Side-chain replacements in a minibinder against UPF0102 protein NITHO_2740004

The target was UPF0102 protein NITHO_2740004, from the Terrabacteria group.

Target sequence: MTERRKLGNAGERYAERLLTRDGWRILDRQWRGSKGEIDLVALDGEILVLVEVKTRRGARMGTAEDAVTPAKAARLIALGDEYVATHPTYADHYWRIDLVAITLDSAGAVERVTHIQNAFTTG

Starting binder sequence: MPKEYRSAEEILRDGRRVLRELRRALAASGGDEELEEAIIELYFAIQVFELDLSEGAEDTEPARRNLAEAVSDARRLLERLAR

A model of the two together, with the target as the first chain:
């Protein structure tokens, strides 16, 4: 497992626990579709949410918005369409894609968590 | 091999101690990517286990095992760097 994948997995586990604490129900982790992988799939009440988790060290190298690119958005939207097409329970649910950005300080501790709802437009 | 822990308190105490050791080693090295990654991995492992405990999760064993593994990996790294 590469160093970057190991760091991402740790951040995803942390994000999952924060969402669970907030009352979200986690449905899938690292769900693999035909065009890539969704970090977390969850329910926020009745809304299906695909969660992209980004862990970054140091605030100087951009913001949470730097993780939102047209190519990434298109891929995540396609994965969302695929997820609902393969999970009949959620076929008629409203769904969105959120970004959870975790910023670490120089000591490797969490400095800030930024949760951007609907960070990748589905419409 | 991960150490066997008798309680959640024991593994958390050990994890926090090893985290301090990693941070001291990083400061002494002036910057080491292996140490930085070990710090982040151990820090998150502690946080996840603490959240499971505080929220009364039904099954805390996966987070507990992950923390024990992170501590073991960190100790191996520290031992290797001390040679």
């Amino acid at each position: 497992m590469t160093e970057r994948r190991k760091l991402g997995n740790a951040g995803e586990r942390y994000a999952e626990r924060l969402l669970t604490r907030d009352g979200w129900r986690i449905l899938d982790r690292q769900w693999r579709g035909s065009k890539g992988e969704i970090d977390l799939v969850a329910l926020d009440g009745e809304i299906l949410v695909l969660v992209e988790v980004k862990t970054r060290r140091g605030a100087r190298m951009g913001t949470a918005e730097d993780a939102v690119t047209p190519a990434k958005a298109a891929r995540l939207i396609a994965l969302g369409d695929e997820y609902v097409a393969t999970h009949p329970t959620y076929a008629d649910h409203y769904w969105r894609i959120d970004l959870v950005a975790i910023t670490l300080d120089s000591a490797g501790a969490v400095e800030r968590v930024t949760h951007i709802q609907n960070a990748f437009t589905t419409g | 091999m991960p150490k066997e822990y008798r309680s959640a308190e024991e593994i958390l105490r050990d994890g926090r101690r090893v985290l301090r050791e990693l941070r001291r080693a990083l400061a002494a090295s002036g910057g080491d990517e292996e140490l930085e990654e070990a710090i982040i991995e151990l820090y998150f492992a502690i946080q996840v286990f603490e959240l499971d405990l505080s929220e009364g999760a039904e099954d805390t064993e996966p987070a507990r095992r992950n923390l024990a593994e992170a501590v073991s990996d960190a100790r191996r790294l520290l031992e290797r760097l001390a040679r």

All structures, and every gain or loss of binding described here, were computed rather than measured.

Trial 1 made E41D/D52E in the starting design, the first parent. On binder helix 2, E41 grazed target K6 and A10, while D52 formed a salt bridge with target R17. The pair was predicted to destabilize the complex and was dropped. No reliable pose emerged. Both charges were preserved, so side-chain length or aspartate's weaker helix propensity may have mattered.

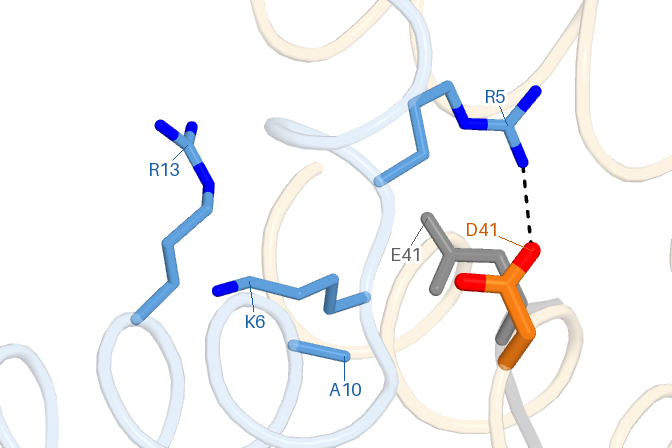
E41D, with the old side chain gray, the new one orange, and target R5, K6, A10 and R13 blue. In every panel, a dashed line is a polar contact in that particular model; the discussion ignores those that don't recur across predictions.

Trial 2 tested R23W/D52N. R23, on binder helix 1, hydrogen-bonded to the backbone of target A107, and D52 paired with target R17. The variant underperformed in silico and was set aside. Its placement was uncertain, but tryptophan lacks arginine's flexible reach and asparagine cannot form a salt bridge, so either could have been responsible.

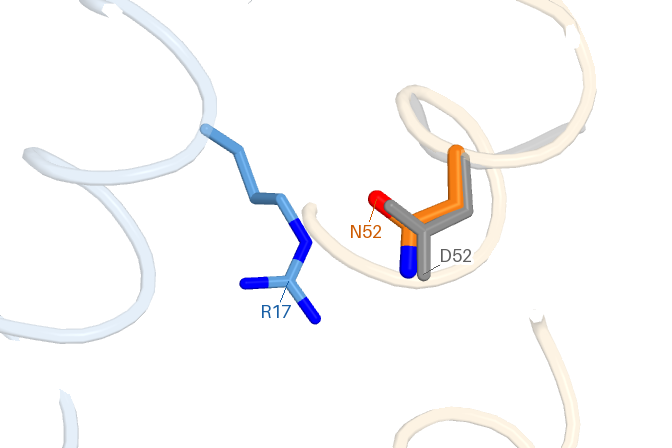
D52N near target R17, with the variant overlaid on the parent's pose.

Trial 3 introduced F44I in the middle of helix 2, where the binder's ring nestled among target A10, G11, Y14, T55, I102, L104 and V110. Computed binding went down, and F44 stayed. The variant had no dependable pose. A smaller, beta-branched side chain probably could not fill this broad, mostly nonpolar pocket.

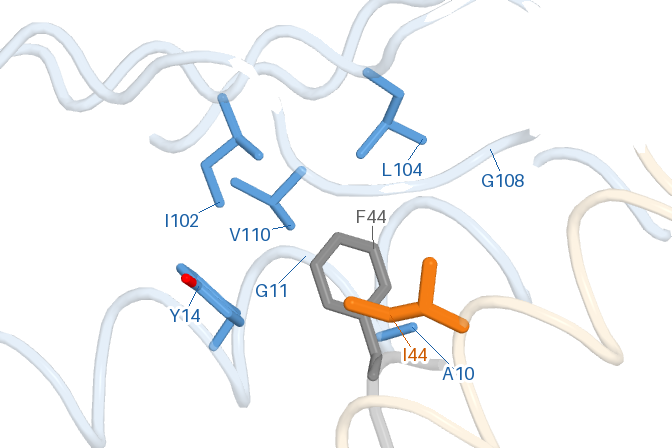
F44I among target A10, G11, Y14, I102, L104 and V110.

Trial 4 combined R23K/E33D. Binder R23 bonded to the backbone of target A107, whereas E33, on helix 2, had no lasting target contact. The result was inferior by the score and was not kept. It could not be positioned with confidence. Lysine may have been a poor substitute for arginine's longer hydrogen-bond donor, though aspartate could also have weakened the helix.

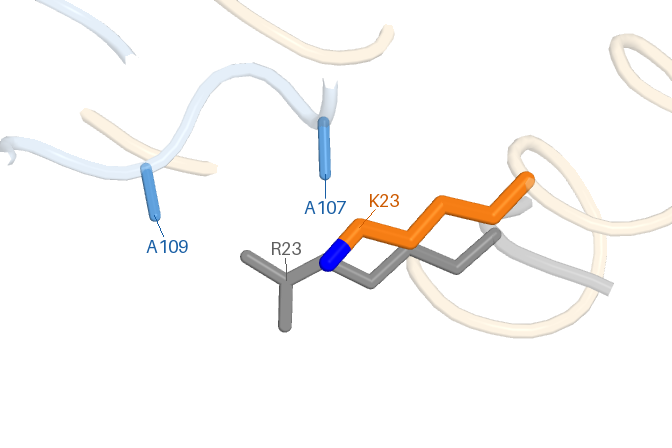
R23K beside target A107 and A109.

Trial 5 made V48R/D73E. V48, on binder helix 2, lay against target R13, Y14 and R17, and D73, on helix 3, brushed target K6. The combination was predicted to be deleterious, so the parent stood. No trustworthy contacts were available, but an arginine placed between target arginines would plausibly be repelled. The effect of D73E was not separated.

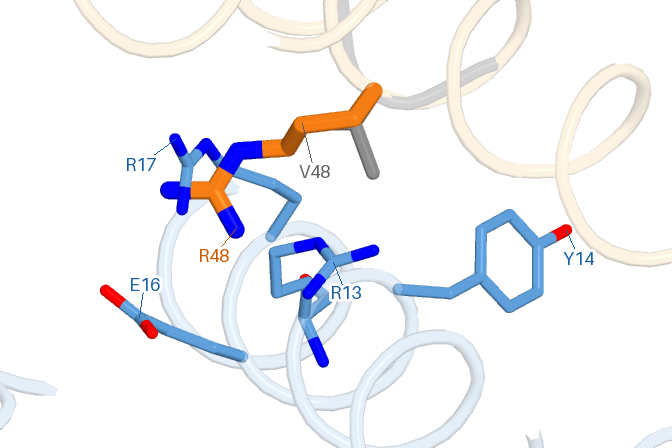
V48R superimposed on the parent's pose, near target R13, Y14, E16 and R17.

Trial 6 tested E36Q/F44Y on helix 2. Binder E36 formed a salt bridge with target R57, and F44 occupied the nonpolar pocket. This variant underperformed the parent in silico and was discarded. Its binding mode was unresolved. Losing the charge pair, burying a hydroxyl, or both could account for the decline.

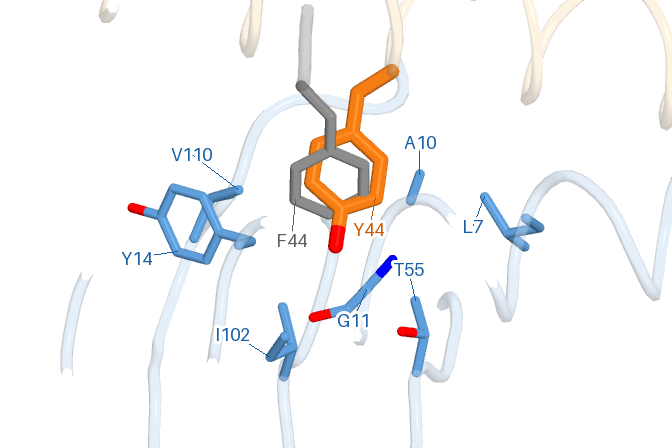
F44Y surrounded by target L7, A10, G11, Y14, T55, I102 and V110.

Trial 7 introduced E37R/I40W, also on helix 2. Binder E37 sat near the like-charged target E3, and I40 rested on target L7, R57 and L104. Computed binding fell, and neither replacement was retained. No convincing pose was found. Tryptophan may have been too bulky, and arginine may have traded repulsion from target E3 for repulsion from target R57.

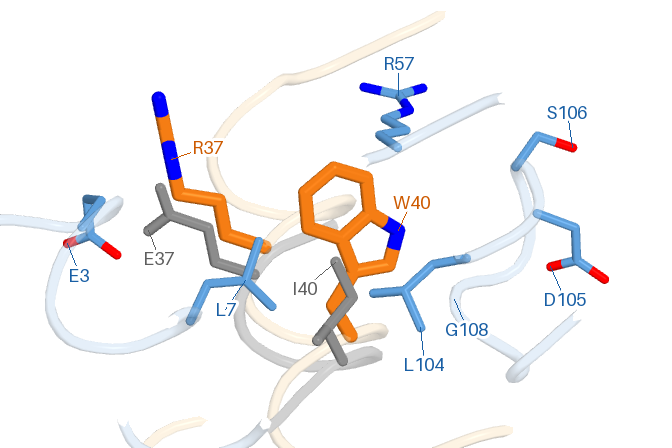
E37R/I40W with target E3, L7, R57 and L104.

Trial 8 made V48D alone, replacing the binder valine that touched target R13, Y14 and R17. It was predicted to destabilize the complex, and valine remained. The pose was again uncertain. Since variants with either charge here fared poorly, the site probably favored nonpolar contact with the tyrosine ring and the arginines' hydrocarbon stems.

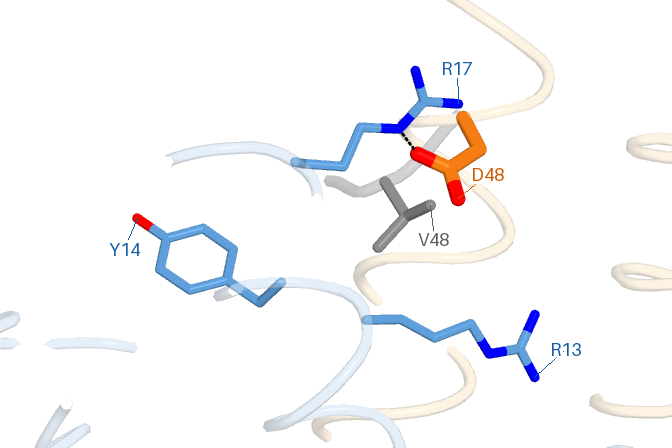
V48D facing target R13, Y14 and R17.

Trial 9 paired R23F/E36Q, altering the binder's hydrogen-bond donor to target A107 and its salt-bridge partner for target R57. By the score the variant was inferior, and it was dropped. It yielded no reliable structure of the complex. Neither new side chain could reproduce the old interaction, so either loss might have contributed.

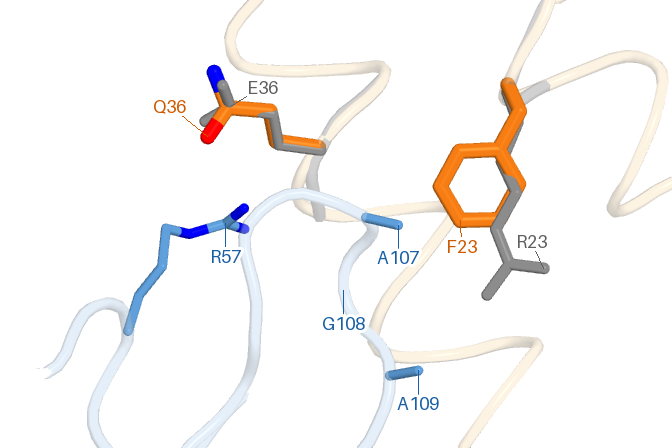
R23F/E36Q placed on the parent's pose, with target R57, A107, G108 and A109.

Trial 10 tested L51I/N66D. L51, on binder helix 2, leaned on target Y14 and R17, while N66, on helix 3, only skimmed target R13. Computed binding rose sharply, and this variant became the parent. Binder I51 kept the same partners, and D66 formed a salt bridge with target R13. The new charge pair was a plausible explanation, although neither replacement was tested alone.

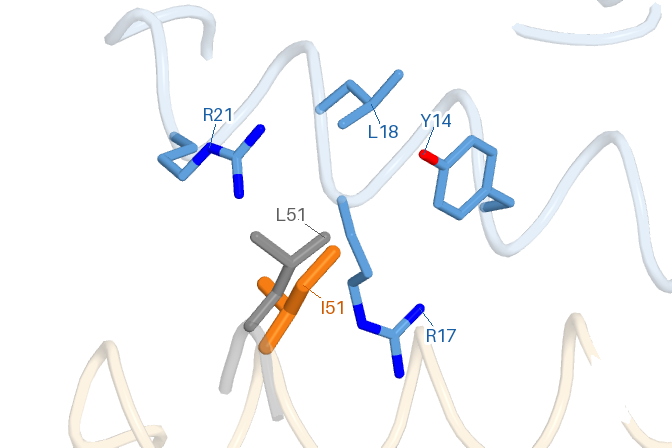
L51I beside target Y14, R17, L18 and R21.

Trial 11 made Y43H/D66Q. Y43, on binder helix 2, covered target A109 and V110 and hydrogen-bonded to the latter's backbone. Binder D66 paired with target R13. The change was predicted to be strongly deleterious and was rejected. In a shifted pose, H43 lay along target A107 to A109 and bonded to the A107 backbone, while Q66 touched target N9. Binder R23 lost its hydrogen bond, I40 left target L7, and F44 left target T55. New contacts elsewhere apparently could not offset these losses and the missing salt bridge.

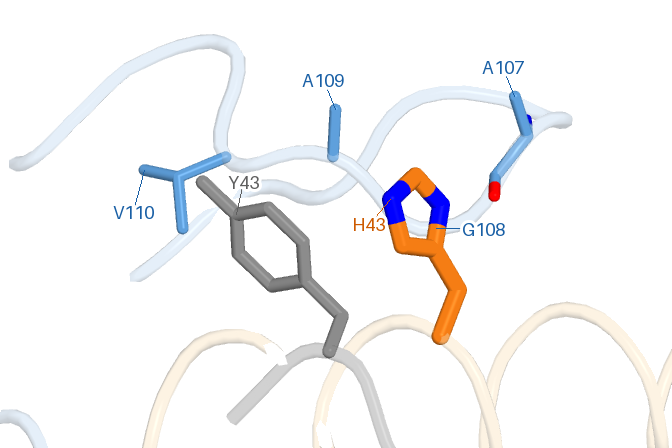
Y43H against target A107, G108, A109 and V110.

Trial 12 introduced E37N. In the current parent, binder E37 formed a salt bridge with target R57 but remained close to target E3. The replacement was predicted to stabilize the complex and was carried forward. N37 hydrogen-bonded to target E3, suggesting that turning a repulsion into a polar contact outweighed losing the salt bridge.

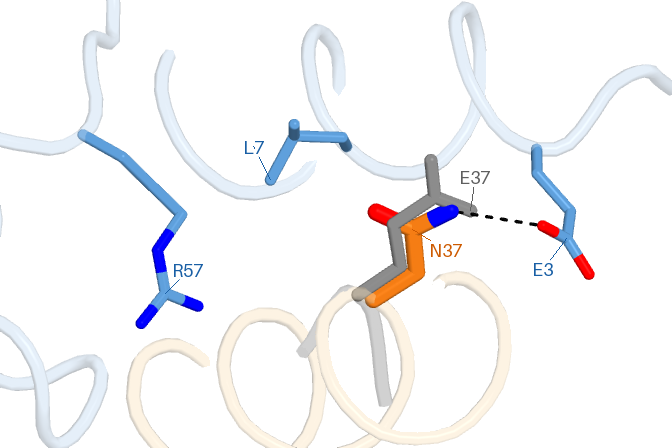
E37N near target E3, L7 and R57.

Trial 13 combined R20A/Q47R. R20, on binder helix 1, had no persistent target contact, and Q47, on helix 2, touched target Y14. The pair was predicted to be roughly neutral, leaving the parent unchanged. A20 likewise made no steady contact, and R47 still met target Y14 while approaching the like-charged target R21. Arginine's stem probably supplied similar packing to glutamine's.

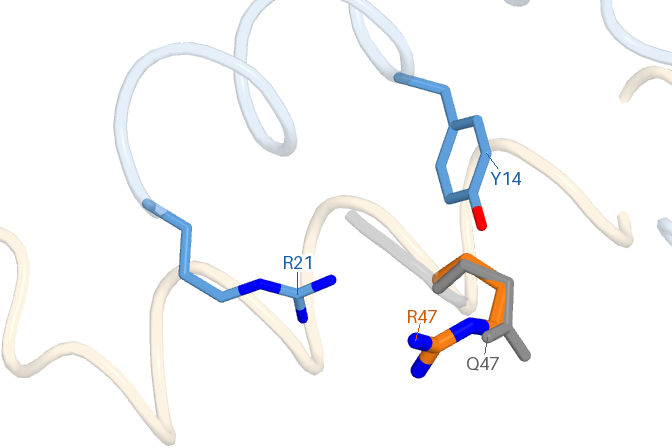
Q47R with target Y14 and R21.

Trial 14 tested E41L/S54E on helix 2. Binder E41 now rested against target K6, and S54 had no regular partner on the target. The variant outperformed the parent in silico by a wide margin and took its place. L41 contacted target K6 and L7, while E54 just reached target R21. Binder F44 lost contact with target L104, and binder D73 lost a salt bridge to target K6. Added nonpolar packing may have outweighed these losses, though attraction between E54 and the basic target surface could also have helped.

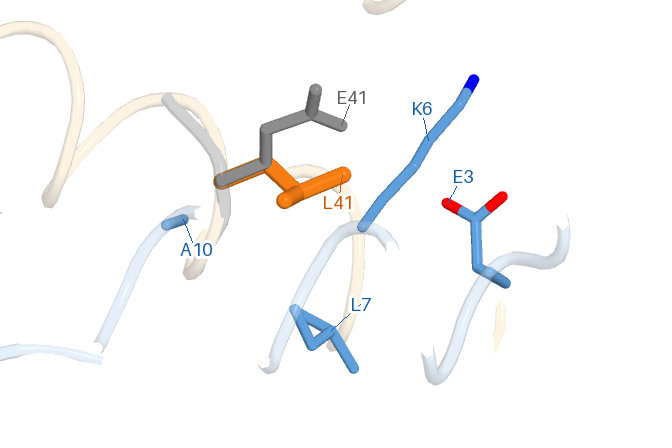
E41L next to target E3, K6, L7 and A10.

Trial 15 made Y43D/E55D. Binder Y43 held target A109 and V110, and E55, on helix 2, lay against target R21. Computed binding declined, so the parent was retained. D55 gained a salt bridge with target R21, but D43 moved to target A107 and G108 as the pose shifted. Binder R23, I40 and F44 lost the same contacts as in trial 11, suggesting that tyrosine helped keep the whole interface aligned.

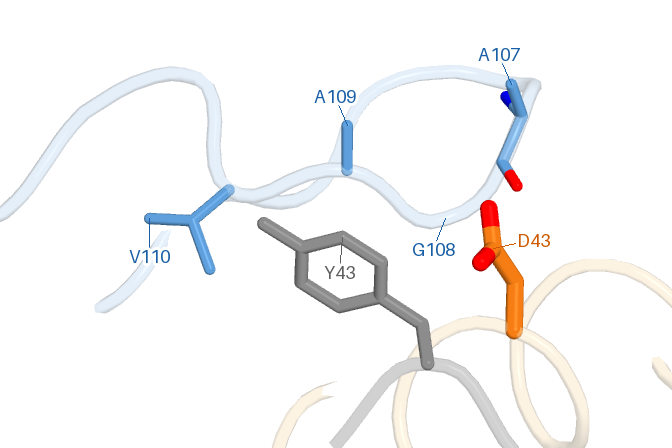
Y43D alongside target A107, G108, A109 and V110.

Trial 16 combined R23F/Q47R, at the binder residues that bonded to target A107 and touched target Y14, respectively. The variant was far inferior by the score and was not adopted. No credible pose emerged. Because Q47R had been tolerated alongside R20A, losing the R23 hydrogen bond was the likelier cause, although R23F was never isolated.

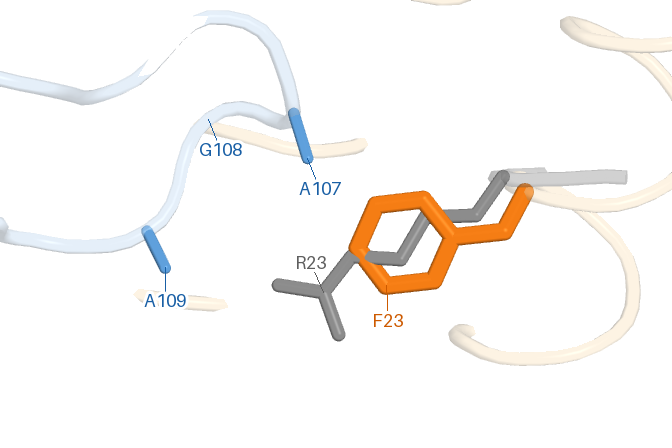
R23F near target A107, G108 and A109.

The best design came from trial 14 and carried E37N/E41L/L51I/S54E/N66D. It was far superior to the start by the score. In its confidently predicted interface, binder N37 touched target L7 and hydrogen-bonded to target R57 rather than E3.

Final binder sequence: MPKEYRSAEEILRDGRRVLRELRRALAASGGDEELENAIILLYFAIQVFEIDLEEGAEDTEPARRDLAEAVSDARRLLERLAR

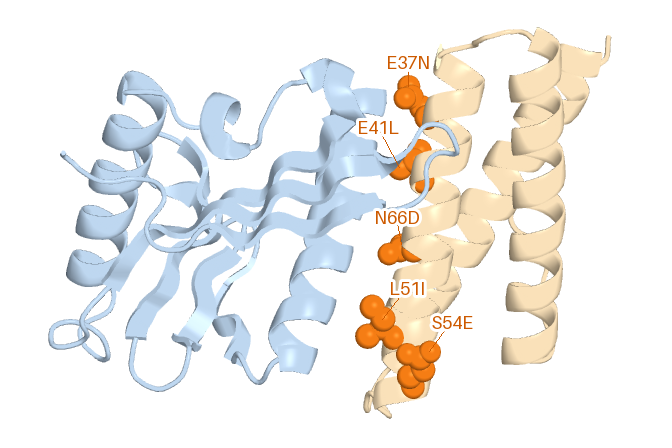
The final complex, with the target pale blue, the binder pale orange and side chains that differ from the start as orange spheres.

Against this target, the predictions favored a largely nonpolar face on binder helix 2: phenylalanine at 44 in the pocket, aliphatic residues at 40 and 41 against target L7, and others at 48 and 51 against target Y14 and R17. They also favored keeping binder Y43 and R23, which hydrogen-bonded to the backbone of the target loop at V110 and A107. Around this core, the preferred design had a neutral amide at 37 and acidic residues at 36, 52 and 66, paired with target R57, R17 and R13, with glutamates at 54 and 55 near target R21.

The predictions argued directly against isoleucine at 44 and aspartate at 48. On the weaker evidence of paired replacements, they also disfavored tyrosine at 44, tryptophan at 40, arginine at 37 or 48, replacing binder R23 or Y43, and neutralizing the acids at 36, 52 or 66.